A nanobody against a bacterial mitomycin resistance protein

The surface that the binder covered was a patch of helices and loops on a bacterial mitomycin resistance protein, where two neighboring tryptophans lay among prolines and basic side chains. The binder was a nanobody of 125 residues. However plausible they seem, all structures and binding effects described here were computed, and none was measured.

Target sequence: MRKHQRYIQGVVVRLTDIPNVGKRVARDLEIIGIKDPEMLKGKDPLDLYERVCTETRVKQDACLLDVFMAVVDYVNGAPARPWWYYTPERKRSYQLLDET

Starting nanobody: EVQLVESGGGLVQPGGSLRLSCAASGFTISNYFMAWFRQAPGKEREGVSGIVSAGGITYYADSVKGRFTISSDNAKNTVYLQMNSLRPEDTAVYYCARGSDYGSYFSGGMDDYYWGKGTLVTVSS

Folding the sequences together gives this model.
Amino acid sequence: MRKHQRYIQGVVVRLTDIPNVGKRVARDLEIIGIKDPEMLKGKDPLDLYERVCTETRVKQDACLLDVFMAVVDYVNGAPARPWWYYTPERKRSYQLLDET
Amino acid sequence: EVQLVESGGGLVQPGGSLRLSCAASGFTISNYFMAWFRQAPGKEREGVSGIVSAGGITYYADSVKGRFTISSDNAKNTVYLQMNSLRPEDTAVYYCARGSDYGSYFSGGMDDYYWGKGTLVTVSS
Repeated sequence: MRKHQRYIQGVVVRLTDIPNVGKRVARDLEIIGIKDPEMLKGKDPLDLYERVCTETRVKQDACLLDVFMAVVDYVNGAPARPWWYYTPERKRSYQLLDET
Repeated sequence: EVQLVESGGGLVQPGGSLRLSCAASGFTISNYFMAWFRQAPGKEREGVSGIVSAGGITYYADSVKGRFTISSDNAKNTVYLQMNSLRPEDTAVYYCARGSDYGSYFSGGMDDYYWGKGTLVTVSS
């Protein structure tokens, strides 16, 4: 099944089957111990973002938090959406520019 | 070689309309997530609308829903953004962007997009 069809149908087996998750984001999730999509249910996107920053010792770009917001929403049953759909909510809910 | 050429920008009064075009070459738009972003002076680039033309699925930022319509003509390998009820806050350089391979897969951040040169839209009385 192509990634396109999997996104539309909501069928997810591997991390890279999740919309917005390519090889780079999948590596970030694996670094923090997230190996499959089921492990993302109920997770806090900010906690995921902060854990990646800690484990990599790099303050990650704020759009990674947008990606985690999209990913967590999706695995919890929301429709697939591009990460940039979440940017306004991220700015309202989290203030990353002057943090950590 | 991959190219994205935007056109259709210009000066328009509030309440007016413009139609932007993005002519793509070097790849087939139905194999990618295609999007419009915009960047106002002094602000970060932001996503506006996106399309998965293979499935006819469209996405909009909340700030433009009901006013902007994204579409594609796969035979012309071109993506369009119809912008109606324009407001001064829509003033920006609008960029056409190609997302990651395989169409519907959305890019995993700003650096995963392939960018056009942009076209300026000014909404002013």

Numbering runs sequentially along each chain, without an antibody scheme. At the start, the binder's CDR3 loop made much of the interface: F106 lay against target P19, N20 and A80 to P82, while S107, M110 and Y113 gathered around target W83. Binder F33 and F37 met target W84, and salt bridges joined binder D112 to target R24 and binder E44 to target K91. Every mutation was made in the binder, and each mutant was compared with the parent sequence, meaning the best design up to that point.

Against the target, the D112W mutant was predicted to perform far worse than the parent sequence. The aspartate had paired with target R24, and with tryptophan there the binder could not be placed reliably. Trading a charge partner for a bulky neutral ring probably removed an anchor.

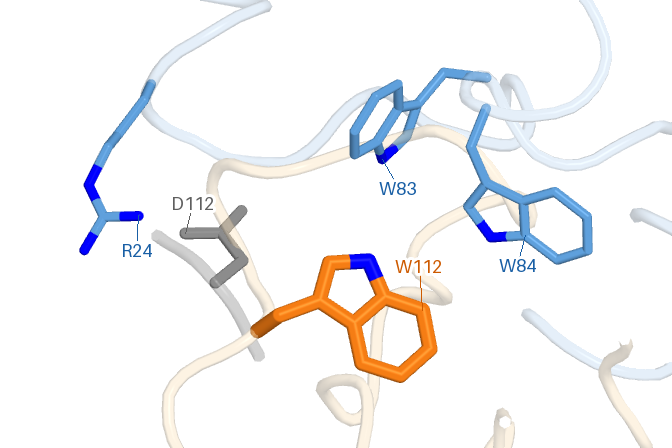
D112W laid onto the earlier pose near target R24, W83 and W84, with the old side chain gray, the new one orange and target residues blue. Here and below, any dashes link polar atoms that lie close in one sampled model; the discussion ignores those that don't recur across predictions.

The predicted affinity conferred by Y102L, S107T and D112L trailed far behind that of the parent sequence. Y102 had made no steady contact, S107 had a backbone hydrogen bond to target W83, and leucine could not replace the charge of D112. No dependable pose emerged. The lost salt bridge was again a suspect, although the mutations were not separated.

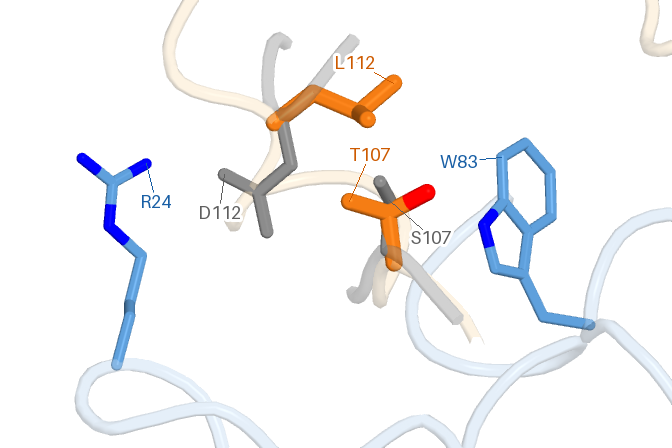
S107T and D112L near target R24 and W83.

With G55S, S107A and G109D, the modelled hold on the target became far looser, and the binding position was uncertain. G55 had no regular partner, whereas S107 had bonded to target W83 and G109 had grazed target C63, V67 and W83. An acid may have been unwelcome beside those largely nonpolar residues, but any of the mutations could have contributed.

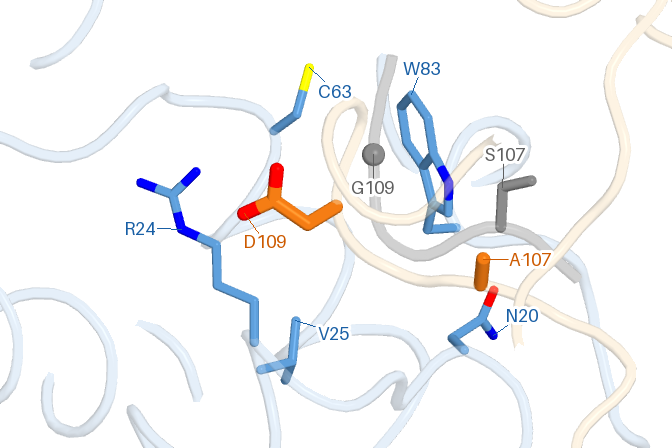
G109D and S107A with target N20, R24, V25, C63 and W83.

Predicted binding after Y105F, M110L and Y113F was far worse than that of the parent sequence. Y105 had rested against target K3 and Y7, M110 and Y113 against target W83, and Y113 had hydrogen-bonded to target W84. These substitutions look conservative, yet removing the hydroxyls and branching the flexible methionine left no trustworthy pose. The parent remained the starting sequence.

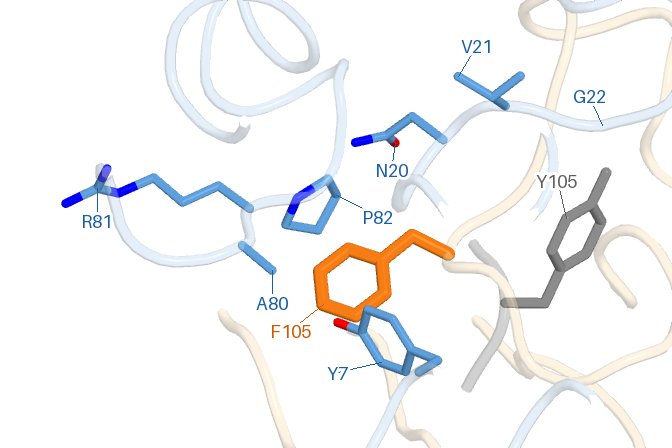
Y105F with target Y7, N20 to G22 and A80 to P82.

Carrying Y102P, Y105D and G109R, the computed complex appeared more stable than that of the parent sequence. The pose shifted. Where glycine had offered almost nothing, R109 formed a salt bridge with target D28, hydrogen-bonded to target Q60 and lay along target R24, V25 and L64, despite the like charge of R24. D105 gave up the tyrosine's contacts and only brushed target N20 to G22, while P102 made no steady contact. Binder D101 gained a hydrogen bond to the backbone of target K23, and Y113 lost its bond to target W84. The arginine's reach offered the likeliest explanation, though it was not tested alone here. This mutant became the parent sequence.

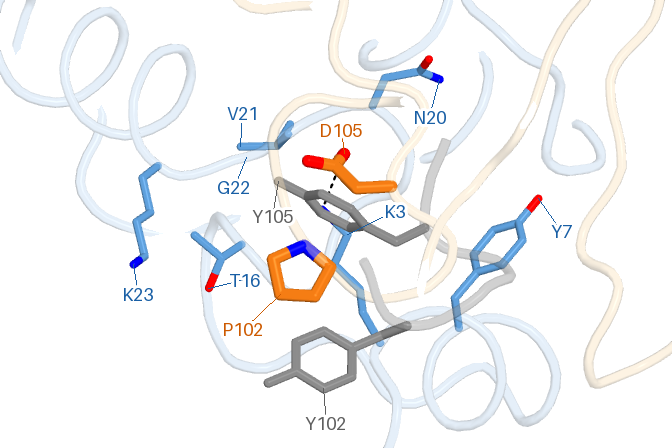
Y105D and Y102P with target K3, Y7, T16 and N20 to K23.

Carrying A54V, F106I and M110W, the binder was greatly impaired in predicted binding. V54 just reached target R2, and W110 added a hydrogen bond to target D61. I106 kept target N20 and P82, with a new backbone bond to N20, but lost the phenylalanine's contacts with P19, A80 and R81. A flat ring may cover these loops better than a branched chain.

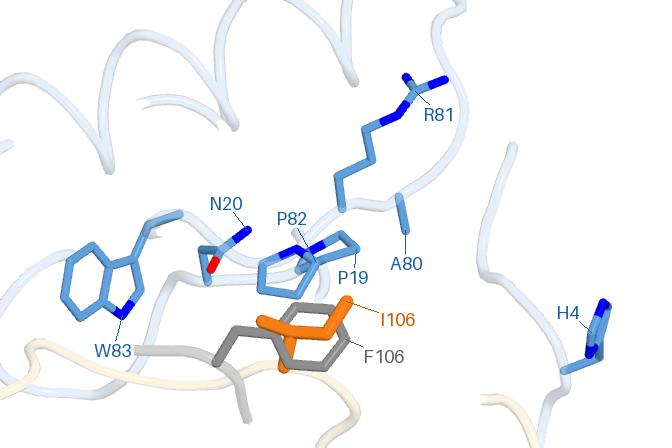
F106I with target H4, P19, N20 and A80 to W83.

The S30N, D101N and S107I mutant was predicted to perform far worse than the parent sequence. Position 30 stayed out of contact, and I107 preserved the backbone bond to target W83. However, N101 lost the bond to target K23, and the salt bridge from binder D112 to target R24 disappeared. Mutations can thus disturb contacts made by residues they leave unchanged.

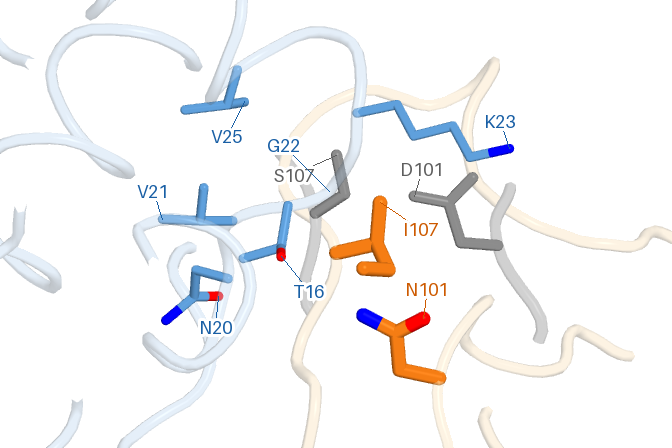
S107I and D101N with target T16, N20 to K23 and V25.

The computed affinity with Y59L, S107G and D111G fell far short of the parent's. L59 retained target P82 but no longer reached W84, and G107 lost its bond to target W83. D111, which in this parent also formed a salt bridge with target R24, surrendered it on becoming glycine. The added glycines may also have made the loop too flexible.

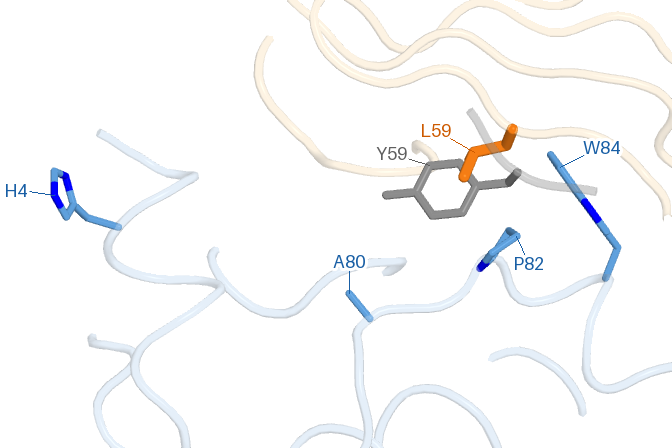
Y59L with target H4, A80, P82 and W84.

D111Q alone made the predicted hold on the target looser. Glutamine, polar but uncharged, lost the salt bridge to target R24 and merely skimmed target D61. Binder R109 also came away from target R24 and V25. One reading is that acids on the binder helped the two arginines tolerate each other.

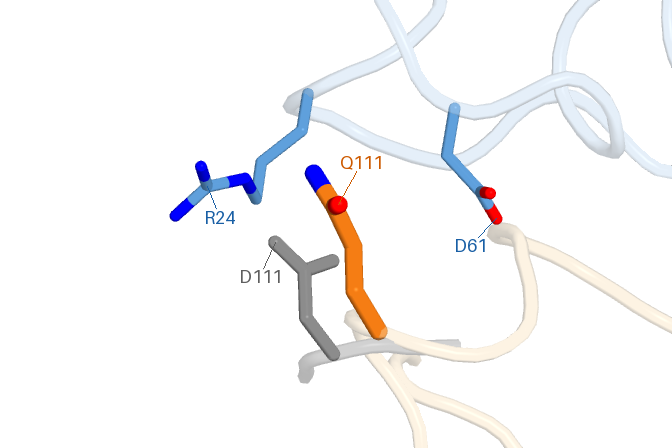
D111Q near target R24 and D61.

Modelled binding after D105E was worse than that of the parent sequence. The aspartate had only brushed the target, whereas the longer glutamate leaned on target P19 and made a backbone hydrogen bond with N20. These apparent gains did not explain the result.

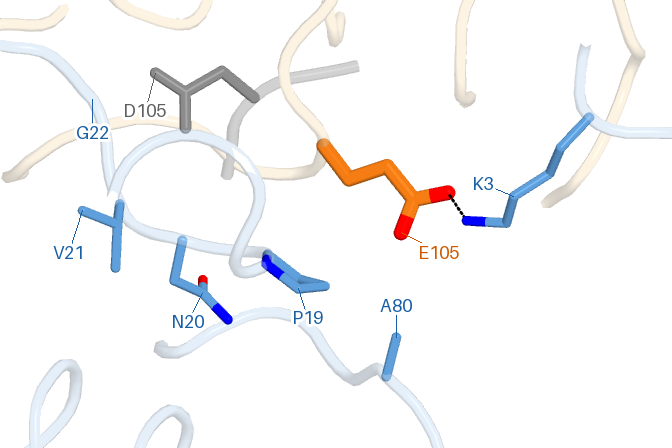
D105E with target K3, P19 to G22 and A80.

With A54I, Y59F and Y113F, the predicted complex appeared far less stable. I54 found no partner, and F59 kept the tyrosine's contacts with target P82 and W84. F113 still lay against target W83 but lost the hydrogen bond that Y113 made to it in this parent. The missing hydroxyl may have mattered, though so large a drop was only partly explained.

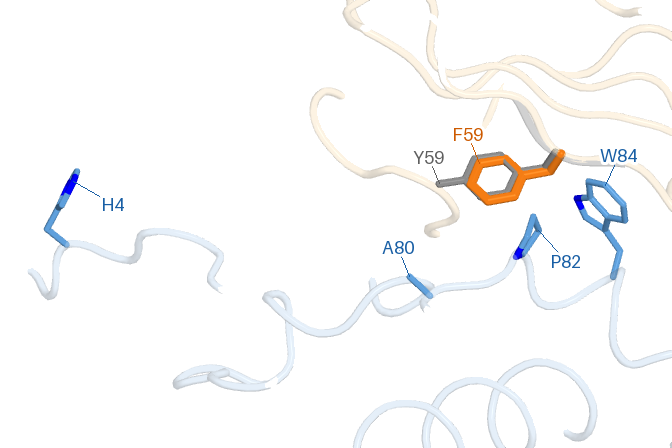
Y59F with target H4, A80, P82 and W84.

Carrying G50E, Y59F and G108R, the binder was expected to bind less well than the parent sequence. E50 gained a hydrogen bond to target W84, and F59 again kept its contacts. G108 had sat lightly against target N20, C63, V67 and W83, but R108 brought another positive charge close to target R24, and binder R109 lost target V25 and Q60. Repulsion was a plausible cause.

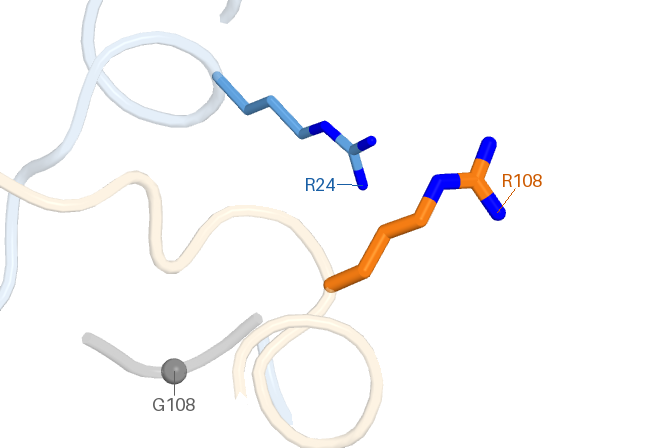
G108R near target R24, with the old binder laid onto the new pose.

Against the target, the G108Y mutant was predicted to perform better than the parent sequence. The tyrosine nestled among target V25, D61, C63, L64, V67 and W83, apparently filling a largely hydrophobic hollow that glycine had left empty. Elsewhere, binder V52 and I57 gained contacts near the target's N terminus, while Y59 left target W84 and D101 left target K23. Since the mutation came alone, the gain belonged to it, and this mutant became the parent sequence.

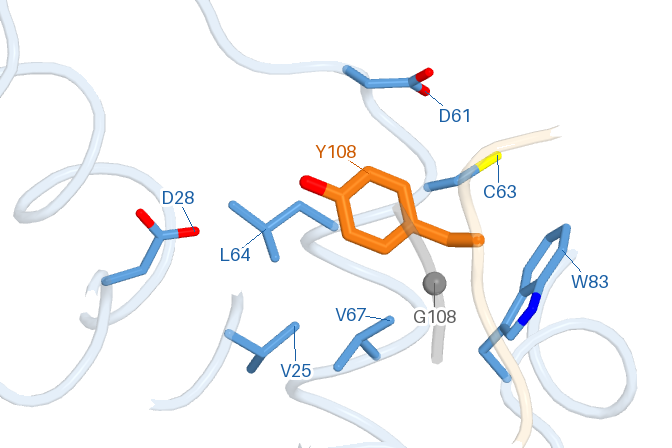
G108Y with target V25, D28, D61, C63, L64, V67 and W83.

The predicted affinity conferred by R109G was far below that of the parent sequence. By now the arginine's only steady partner was target R24, so removing a like charge might have seemed helpful. Instead, no reliable pose remained. The long side chain probably supplied useful packing or supported the shape of the loop.

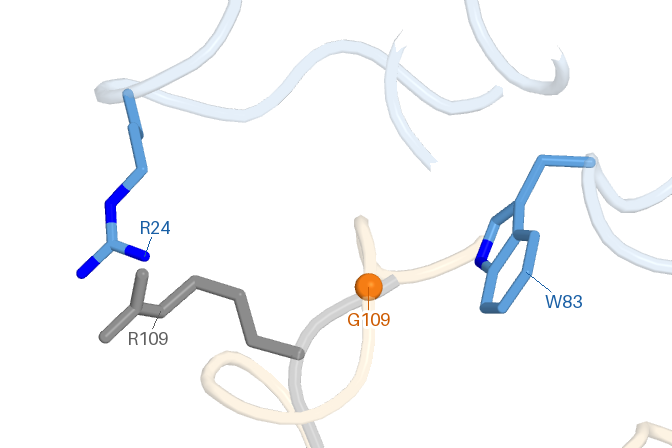
R109G near target R24 and W83.

Y59W, S104Y and Y108F left the computed hold far looser, with the binder's placement unresolved. In the parent, Y59 and the backbone of S104 had hydrogen-bonded to target H4, and Y108 had occupied the hollow. Larger rings may have crowded H4, or the hydroxyl of Y108 may have been needed; this mutant could not distinguish the two.

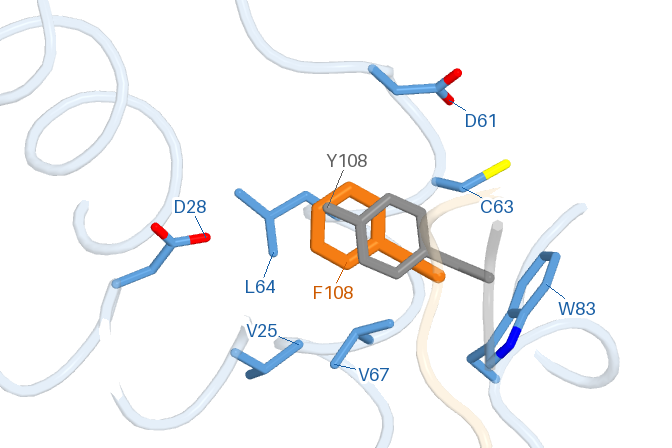
Y108F with target V25, D28, D61, C63, L64, V67 and W83.

Predicted binding after V52L, F106R and Y108H was far worse than the parent's, and the pose moved. L52 lost target H4. R106 abandoned target R81 and P82 for V21, G22 and the backbone of T16, while H108 touched only target R24 and V25. More polar side chains seemed poor substitutes for the two large rings.

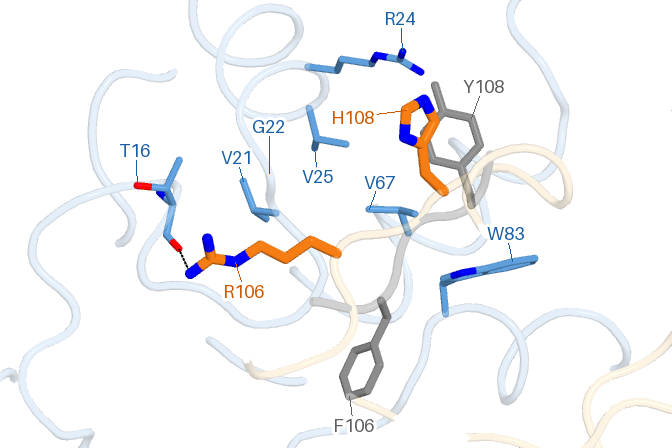
Y108H and F106R with target T16, V21, G22, R24, V25, V67 and W83.

With A54P, P102D and G103Q, the modelled complex appeared more stable than that of the parent sequence. None of the new residues touched the target steadily. The contacts of A54 and G103 with the target's N terminus disappeared, as did those of binder D105 with target Y7. Contacts therefore did not explain the gain, which may have come from loop shape or added negative charge. This mutant became the parent sequence.

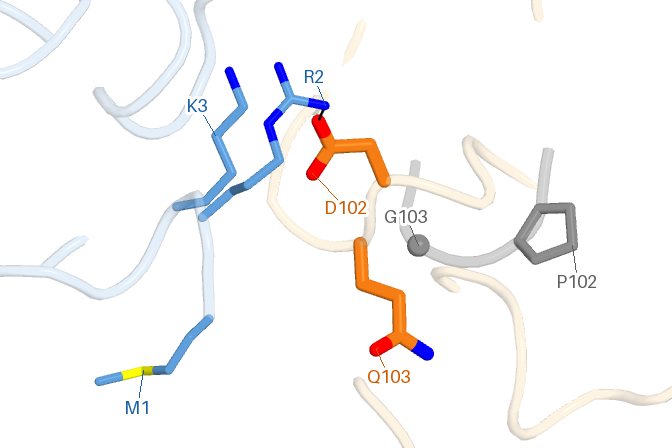
G103Q and P102D near target M1, R2 and K3.

Carrying I57L, D105Y and F106L, the binder was impaired in predicted binding relative to the parent sequence. L57 lost a faint contact with target H4. L106 kept the backbone bond to target W83 but relinquished N20, R81 and P82, which Y105 now covered along with P19 and A80. A ring supplied from the neighboring position apparently did not compensate, and the parent sequence stood.

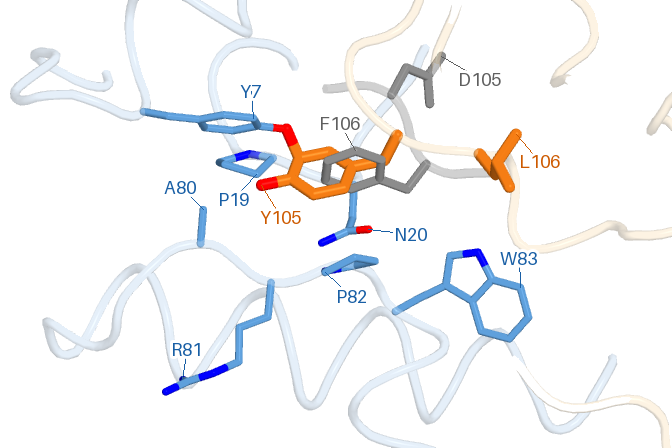
D105Y and F106L with target Y7, P19, N20 and A80 to W83.

The best design overall thus differed from the start by A54P, Y102D, G103Q, Y105D, G108Y and G109R. It was predicted to bind far better than the starting nanobody, with a confidently modelled interface.

Final nanobody: EVQLVESGGGLVQPGGSLRLSCAASGFTISNYFMAWFRQAPGKEREGVSGIVSPGGITYYADSVKGRFTISSDNAKNTVYLQMNSLRPEDTAVYYCARGSDDQSDFSYRMDDYYWGKGTLVTVSS

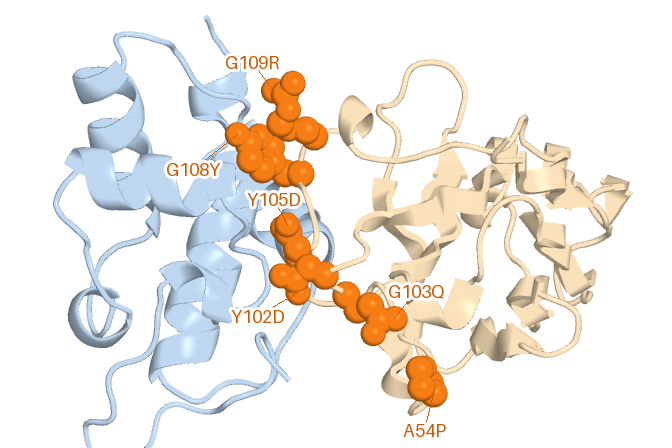
The whole final complex, with the target pale blue, the binder pale orange and side chains that differ from the start as orange spheres.

For this target, the predictions favored a CDR3 built around target W83. They preferred tyrosine at binder position 108, in the hollow lined by target V25, C63, L64 and V67, and phenylalanine at 106, against target N20, R81 and P82. Near target R24 they favored arginine at 109 with aspartates at 111 and 112. Serine at 107 and methionine at 110 held target W83, although their replacements were only tried in combination. Beyond that loop, binder F37 and Y59 covered target W84, and binder E44 paired with target K91. The predictions argued against neutralizing the aspartates at 111 and 112, stripping the side chain from 109 or lengthening the acid at 105, and, less directly, against a positive charge at 108 or a nonaromatic residue at 106.